A tryptophan, set in a strand among small and aliphatic side chains, offers the broadest nonpolar face at this site on a DUF2945 domain-containing protein from Nocardia. The binder is a nanobody. All structures and outcomes here are computed predictions, with nothing measured in a laboratory.

Target sequence: MFDKLAVGDSVAWWADSHGRGVEAHDPKAVLRSGRVVSVHHHPTEPNRVVACLVECRAPAAGVYIATIRPDQGHQPTVLTRADDH

Starting nanobody: QVQLVESGGGLVQAGGSLRLSCAVSGRTRSVLATGWFRQAPGKEREFVAGINWFENTTYVADSAKGRFTISRDNAKNSVYLQMDSLKPEDTALYYCAAAGLVSVEERYRPSAYAYWGQGTQVTVSS

This is the structural model for those sequences.
């Protein structure tokens, strides 16, 4: 899941107000999205992604960085690959 | 539940145009992607075009590029397939399908879509 993320991909995921990953049907779920700007791997397991930084845009807040992590329950969906432009 | 109702199919001569409509109703909050699929006699159901409701990003199968355009009317929860330069090979039963989030790898697959219409027939005569 996370091992398929690449810099420049557009991704979306469901999170609660505290930023924890939740299922789409969860009443607290809010859809978050953005473009992957970095992918971070486990220091001794090079194929294991532990976090991704995602550049997000909100109408009021402007541009901000979100961190998505498997251990926080995030389940990102790749909407568009960087090379599909 | 989500209900999909297609309309706009019919008989048209080669080189002609048709506009298909898909009205989406019910629990529309669960719909974030809509696609058009088609099935010709003796063939598997194949992807034609799709649209991501969240980003309004569209995708069109290679066989339809330059000829078909997919669009969405947010106010009406409706999705349209404008089909131009129709060929006899486009003859098929056209289905509208809907899903939540659909990944770039899954958007062409019928199994990615949870809700389906009954289909509308398009017949292109030579």
């Amino acid at each position: 899941m996370f091992d398929k993320l690449a810099v420049g991909d557009s991704v979306a995921w469901w999170a609660d107000s505290h930023g924890r990953g939740v299922e789409a049907h969860d009443p607290k779920a809010v859809l978050r999205s953005g473009r992957v700007v970095s992918v971070h791997h486990h220091p001794t397991e090079p194929n294991r992604v532990v976090a991704c930084l995602v550049e997000c845009r909100a109408p009021a807040a402007g541009v901000y960085i979100a961190t998505i992590r498997p251990d926080q329950g995030h389940q990102p969906t790749v909407l568009t690959r960087a090379d599909d432009h | 539940q989500v209900q999909l109702v297609e309309s706009g199919g019919g008989l048209v001569q080669a080189g002609g145009s048709l506009r298909l409509s898909c009205a989406v109703s019910g629990r529309t909050r669960s719909v974030l992607a809509t696609g058009w699929f088609r099935q010709a006699p003796g063939k598997e159901r194949e992807f034609v075009a799709g649209i991501n409701w969240f980003e309004n990003t569209t995708y069109v199968a290679d066989s339809a590029k330059g000829r078909f355009t997919i669009s969405r009317d947010n106010a009406k929860n409706s999705v349209y397939l404008q089909m131009d330069s129709l060929k006899p090979e486009d003859t098929a039963l056209y289905y509208c399908a809907a899903a939540g989030l659909v990944s770039v790898e899954e958007r062409y697959r019928p199994s990615a879509y949870a809700y389906w219409g009954q289909g509308t027939q398009v017949t292109v005569s030579s």

Numbering runs sequentially along each chain, not by an antibody scheme, and every edit is to the nanobody. At the start, L32 in CDR1 rests on that tryptophan, target W14, and on target L31. In CDR2, F54 covers target L31, S33 and L79, and E55 also meets L79. In CDR3, L101 lies against target A12, L31 and T77, V104 pairs its backbone with that of target V78, and E105 forms a salt bridge with target R81. This design is the first baseline, the running best from which each mutant is made and against which it is judged.

L32P+V102G+S103R+R107W has much lower predicted affinity. L32 normally leans on target W14 and L31, while the three CDR3 residues only graze the target around T77 to L79 and D84. The mutant has no reliable modelled placement. Proline restricts the backbone, glycine loosens it and the other edits add bulk, so any of them might disturb the fit.

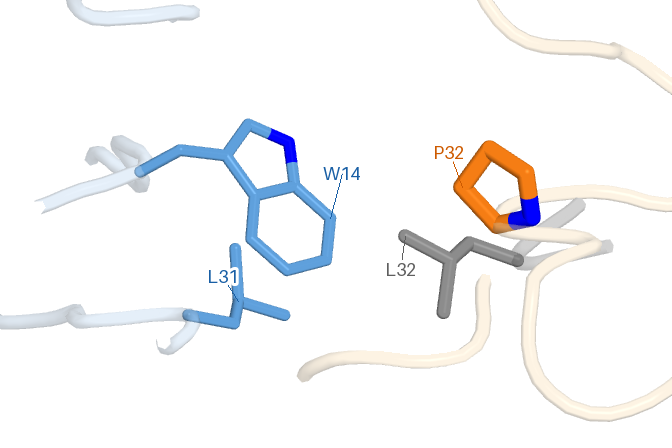
L32P laid onto the earlier design's pose, with the old side chain in gray, the new one in orange, and target W14 and L31 in blue. Throughout, dashed lines are the polar contacts of just the one model drawn; a bond that most other predictions lack is treated as absent in the text.

With S103G+E105D+E106R+A112G, predicted affinity is lower. Among these CDR3 positions, only E105 has a substantial contact, its salt bridge to target R81; S103 brushes target T77 and V78. A new arginine next door could weaken that attraction, but the mutant's position on the target is too uncertain to tell.

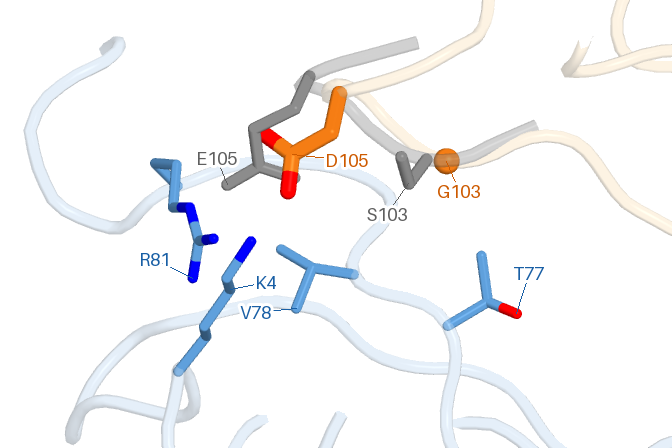
E105D and S103G, with target K4, T77, V78 and R81.

Predicted affinity falls steeply for E55D+T57G+L101Y+R107Y. In the baseline, E55 touches target L79 and L101 fits among target A12, L31 and T77, whereas T57 and R107 are marginal. No dependable complex emerges. Tyrosine may be too large for the leucine's place, though its effect cannot be separated from the others.

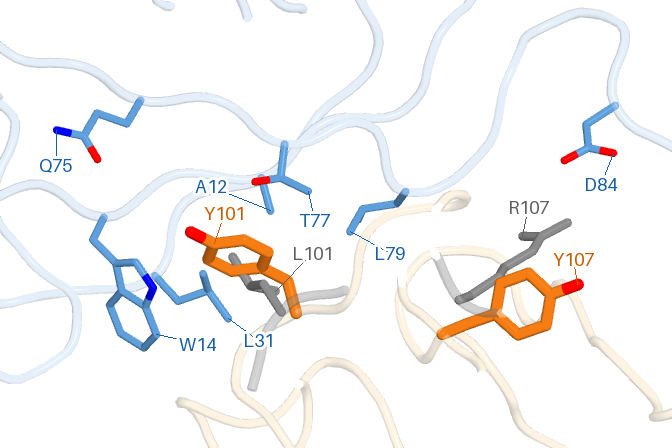
L101Y and R107Y, with target residues including A12, L31, T77, L79 and D84.

L101V+V102Y+V104W gives far lower predicted affinity. These edits reshape the CDR3 stretch that follows the target strand at T77 and V78, shortening the leucine and adding large rings at and near the backbone pairing. Crowding of that pairing is a plausible cause, but the new contacts cannot be assigned.

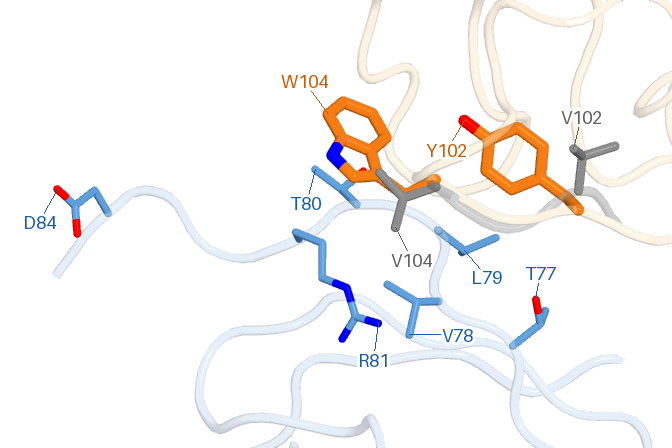
V104W and V102Y, with target T77 through R81 and D84.

For L32M+E55Q+S103L+E105H, predicted affinity is much lower. The edits touch all three loops, changing the partners of target W14, L31 and L79, enlarging a serine beside target T77 and V78, and removing the acid that pairs with target R81. Without a trustworthy arrangement for the mutant, no single edit can be blamed.

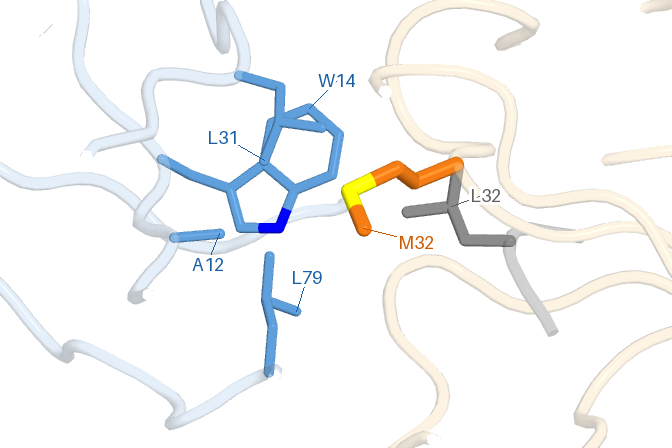
L32M, with target A12, W14, L31 and L79.

L32A alone leaves predicted affinity about the same. Alanine still meets target W14 but no longer reaches target L31, and nanobody R27 gains a hydrogen bond to the backbone of target H25. The full leucine therefore seems dispensable here, or the new bond makes up for it. The baseline keeps L32.

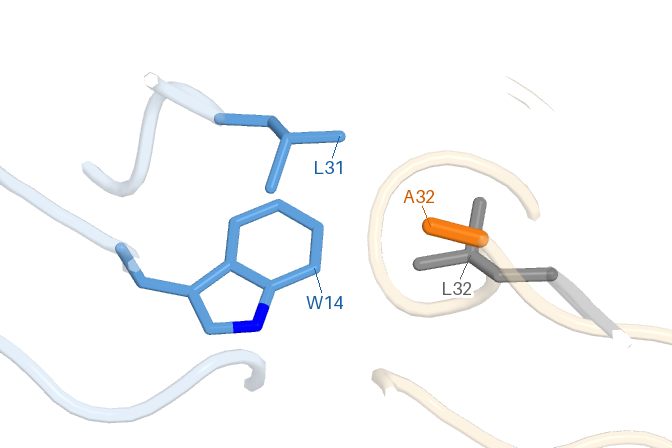
L32A, with target W14 and L31.

E105Y raises predicted affinity. The glutamate's salt bridge to target R81 gives way to a tyrosine lying against target K4, V78 and R81. Lysine and arginine carry their charges on long hydrocarbon stems, and an aromatic ring can rest along these while also covering a valine. That wider contact probably outweighs the ion pair, and Y105 enters the baseline.

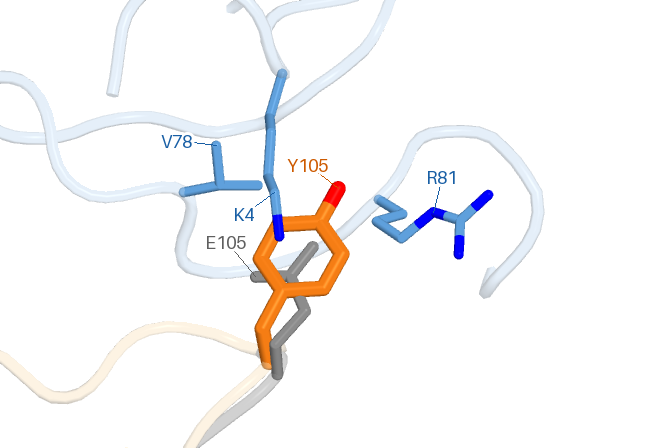
E105Y, with target K4, V78 and R81.

Predicted affinity is essentially unchanged by E55H. The CDR2 glutamate's contact with target L79 is replaced by a faint one between histidine and target S10, and nanobody L32 comes away from target W14. Neither lost contact appears decisive in this setting. The edit is not carried forward.

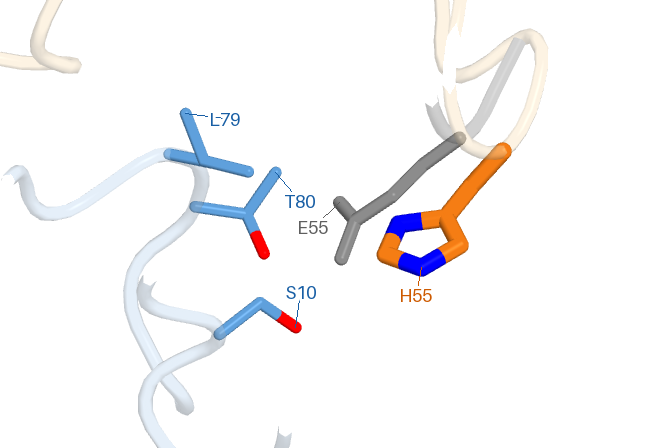
E55H, with target S10, L79 and T80.

Y105L lowers predicted affinity sharply. The ring that spans target K4, V78 and R81 is gone, and the nanobody no longer settles convincingly on the site. Hydrophobicity alone is evidently not enough: branched leucine lacks tyrosine's reach, flat face and hydroxyl, any of which may matter.

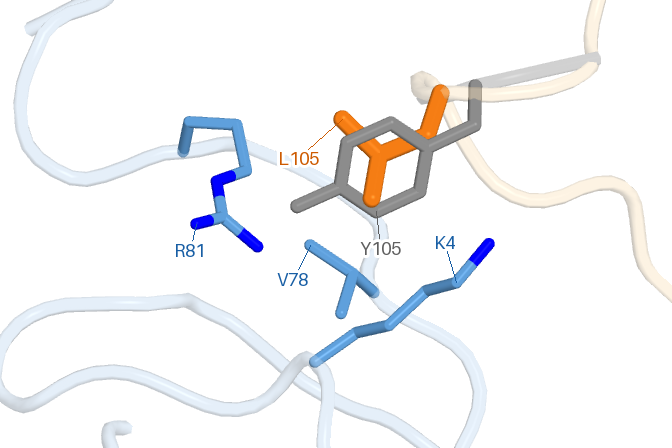
Y105L, with target K4, V78 and R81.

With Y105P, predicted affinity is far lower. The mutant's contacts are uncertain, but proline's compact ring is unlikely to stretch across target K4, V78 and R81 as tyrosine does. It also constrains the backbone immediately beside the hydrogen bond from nanobody V104 to target V78.

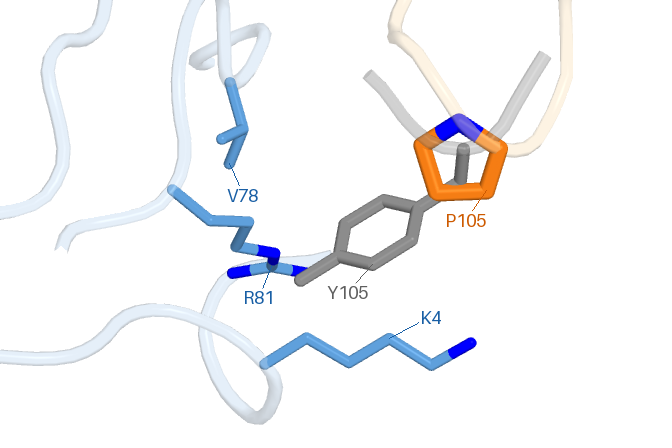
Y105P, with target K4, V78 and R81.

V104I brings a large drop in predicted affinity. The valine sits against target V78 and R81 while its backbone bonds to V78, and with isoleucine no clear binding mode remains. Paired backbones hold their side chains at a nearly fixed distance from the partner, so even one extra methylene may find no room. A chemically conservative edit need not be a sterically harmless one.

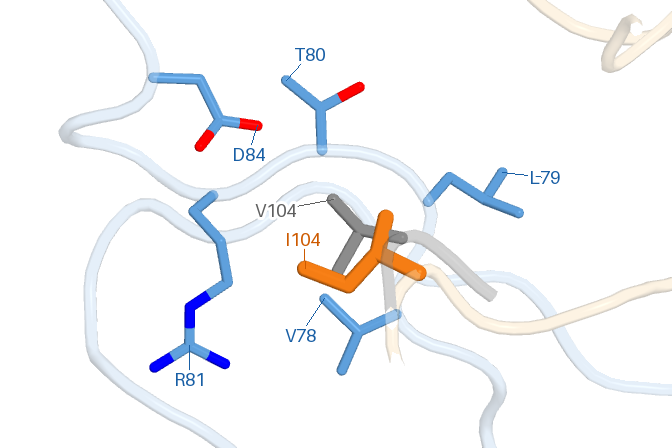
V104I, with target V78, L79, T80, R81 and D84.

L32Y+F54L+V102Y+S103G has much lower predicted affinity. It places a ring where L32 meets target W14 and L31, removes the ring lying on target L31 and S33, and alters two light CDR3 contacts near target T77 and V78. The redistributed bulk may fit poorly, although the model gives no firm geometry to confirm this.

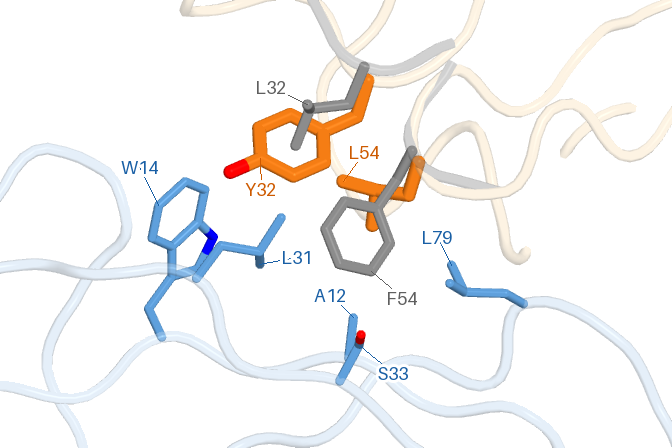
L32Y and F54L laid onto the earlier design's pose, with target A12, W14, L31, S33 and L79.

Predicted affinity is lower for E55D+G100S+Y105E+A114D. Position 105 recovers its salt bridge to target R81 but gives up the tyrosine's broad contact, and D55 no longer holds target L79. Nanobody L101 leaves target L31, and V104 loses its packing against target V78 and R81. In return, nanobody S30 settles on target W14 and A24, with S100 skimming both; D114 stays clear. The loss agrees with the earlier preference for tyrosine over glutamate, though the other edits may contribute.

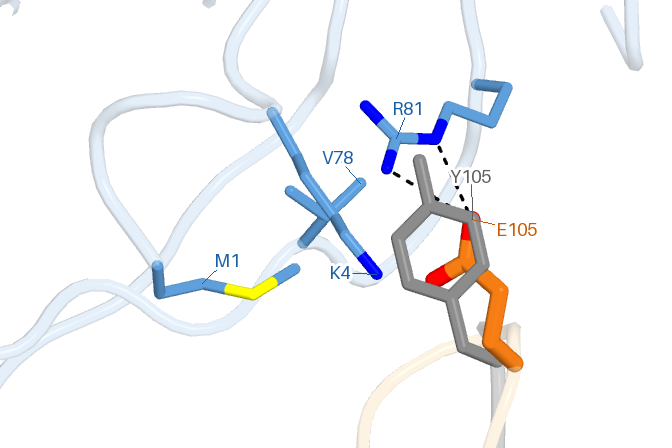
Y105E, with target M1, K4, V78 and R81.

S30G+G100P+V102P+Y108R gives higher predicted affinity. In CDR3, P100 rests on target A24, where glycine had no lasting contact, while P102 keeps only a light touch on target T77. G30 grazes target W14 and A24, and position 108 remains off the interface. Nanobody R29 now lies along target H25 and P27, and L101 shifts from target A12 to L79. The prolines may stiffen CDR3 in a useful shape while glycine lets CDR1 approach the target loop, but the gain belongs to the set. All four edits join the baseline.

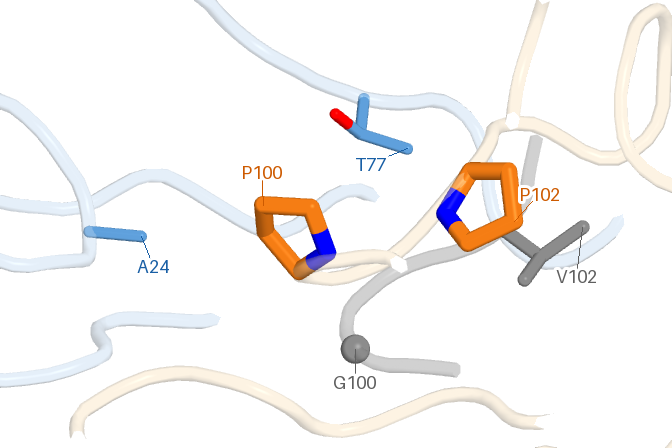
V102P and G100P, with target A24 and T77.

For G30Y+L32A+N52T, predicted affinity is far lower. In the baseline, G30 is close to target W14 and A24, L32 rests on W14, and N52 just reaches target L79. The mutant cannot be placed with confidence. Since L32A was tolerated earlier, tyrosine's bulk or the CDR2 edit may be responsible, although the leucine could matter more in this altered background.

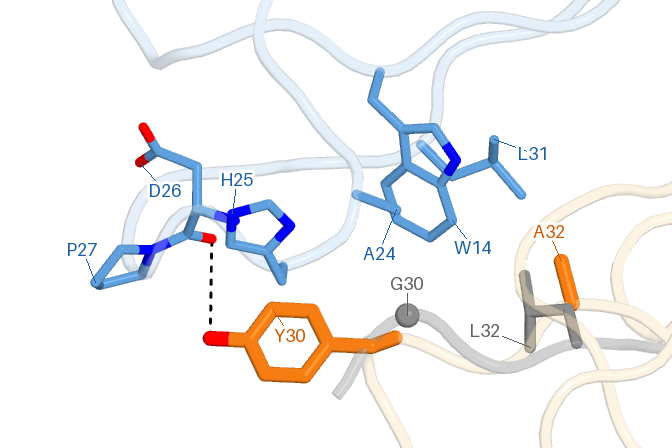
G30Y and L32A, with target W14, A24 through P27, and L31.

L32G+N52S+F54R greatly lowers predicted affinity. It strips away the side chain on target W14, shortens a marginal neighbor of target L79, and puts a charge where phenylalanine covers target L31, S33 and L79. The resulting contacts are unresolved, but a patch dominated by leucines would offer arginine little compensation for leaving water.

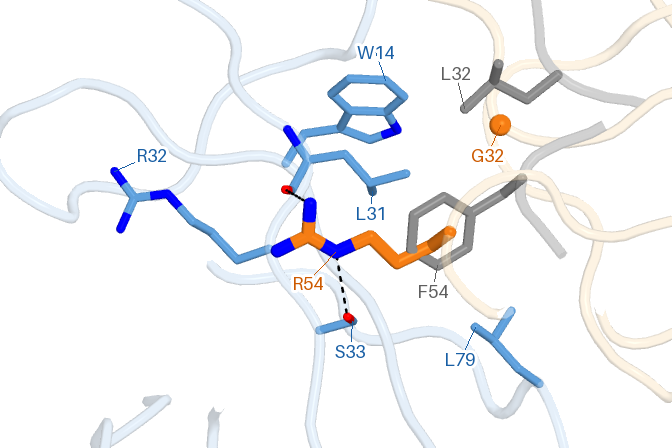
F54R and L32G, with target W14, L31, R32, S33 and L79.

Predicted affinity rises with E55Q+R109K+A114S. Glutamine touches target L79 just as glutamate does, and CDR3 positions 109 and 114 have no persistent target contact before or after. A neutral amide may sit more easily beside leucine, but the contacts do not explain the gain. The baseline takes all three edits.

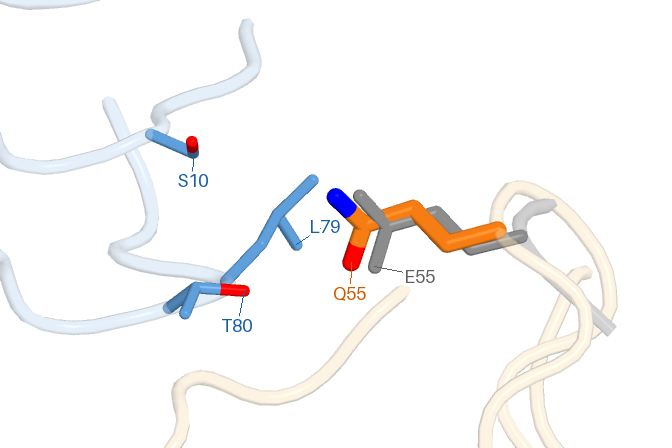
E55Q, with target S10, L79 and T80.

R29L+L32R+F54Y+Y105D has lower predicted affinity. L29 keeps target P27 but loses H25, while nanobody R32 still meets target W14. Y54 preserves the phenylalanine's contacts and adds a hydrogen bond to target S33. D105 exchanges the ring's broad contact for a salt bridge to target R81, and nanobody L101 and V104 come away from target L31 and R81, respectively. The new polar bonds apparently do not repay the lost packing, and the baseline stands.

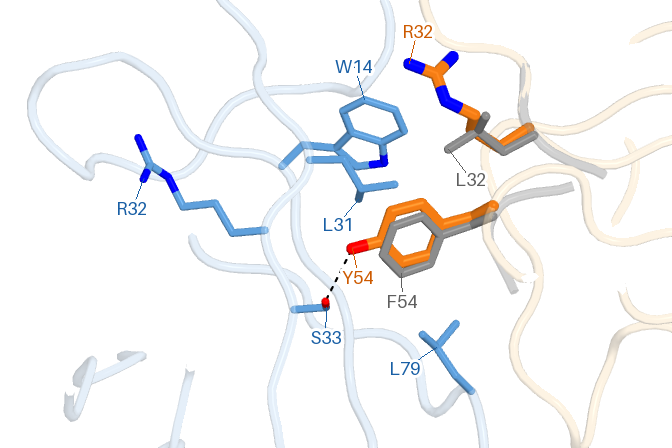
F54Y and L32R, with target W14, L31, R32, S33 and L79.

The best design overall carries S30G+E55Q+G100P+V102P+E105Y+Y108R+R109K+A114S. Its predicted affinity is much higher than that of the starting nanobody, and its interface is modelled with moderate confidence.

Final nanobody: QVQLVESGGGLVQAGGSLRLSCAVSGRTRGVLATGWFRQAPGKEREFVAGINWFQNTTYVADSAKGRFTISRDNAKNSVYLQMDSLKPEDTALYYCAAAPLPSVYERRKPSAYSYWGQGTQVTVSS

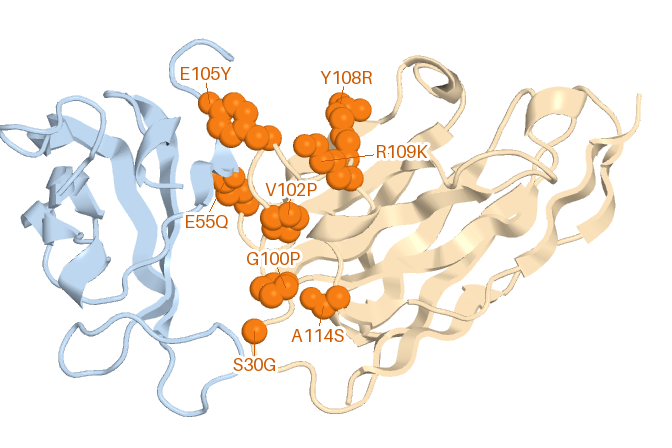
The whole final complex, with the target in pale blue, the nanobody in pale orange, and side chains that differ from the start as orange spheres.

The predictions favor a binder whose CDR3 runs closely along the target strand from T77 to L79. Nanobody L101 and S103 make backbone hydrogen bonds to target T77, and V104 pairs with the backbone of target V78. Single edits give the clearest preferences: valine at 104, where even isoleucine is costly, and tyrosine at 105, spread over target K4, V78 and R81.

The remaining preferences rest more on contacts and combined edits. They point to leucine at 101 and an aromatic ring at 54 to share target L31 and L79, and to proline at 100 with a long arginine at 29 to engage the target loop at A24, H25 and P27. Glycine at 30 and proline at 102 accompany that arrangement. Position 32, on target W14, and position 55, on target L79, appear more forgiving, with leucine and glutamine in the best design.

The predictions disfavor extra bulk at 104 and leucine, proline or an acid at 105, even though the acid can form a salt bridge. Less certainly, they argue against large rings at 30, 101 or 102, and against a charge at 54, where the target presents a largely nonpolar surface.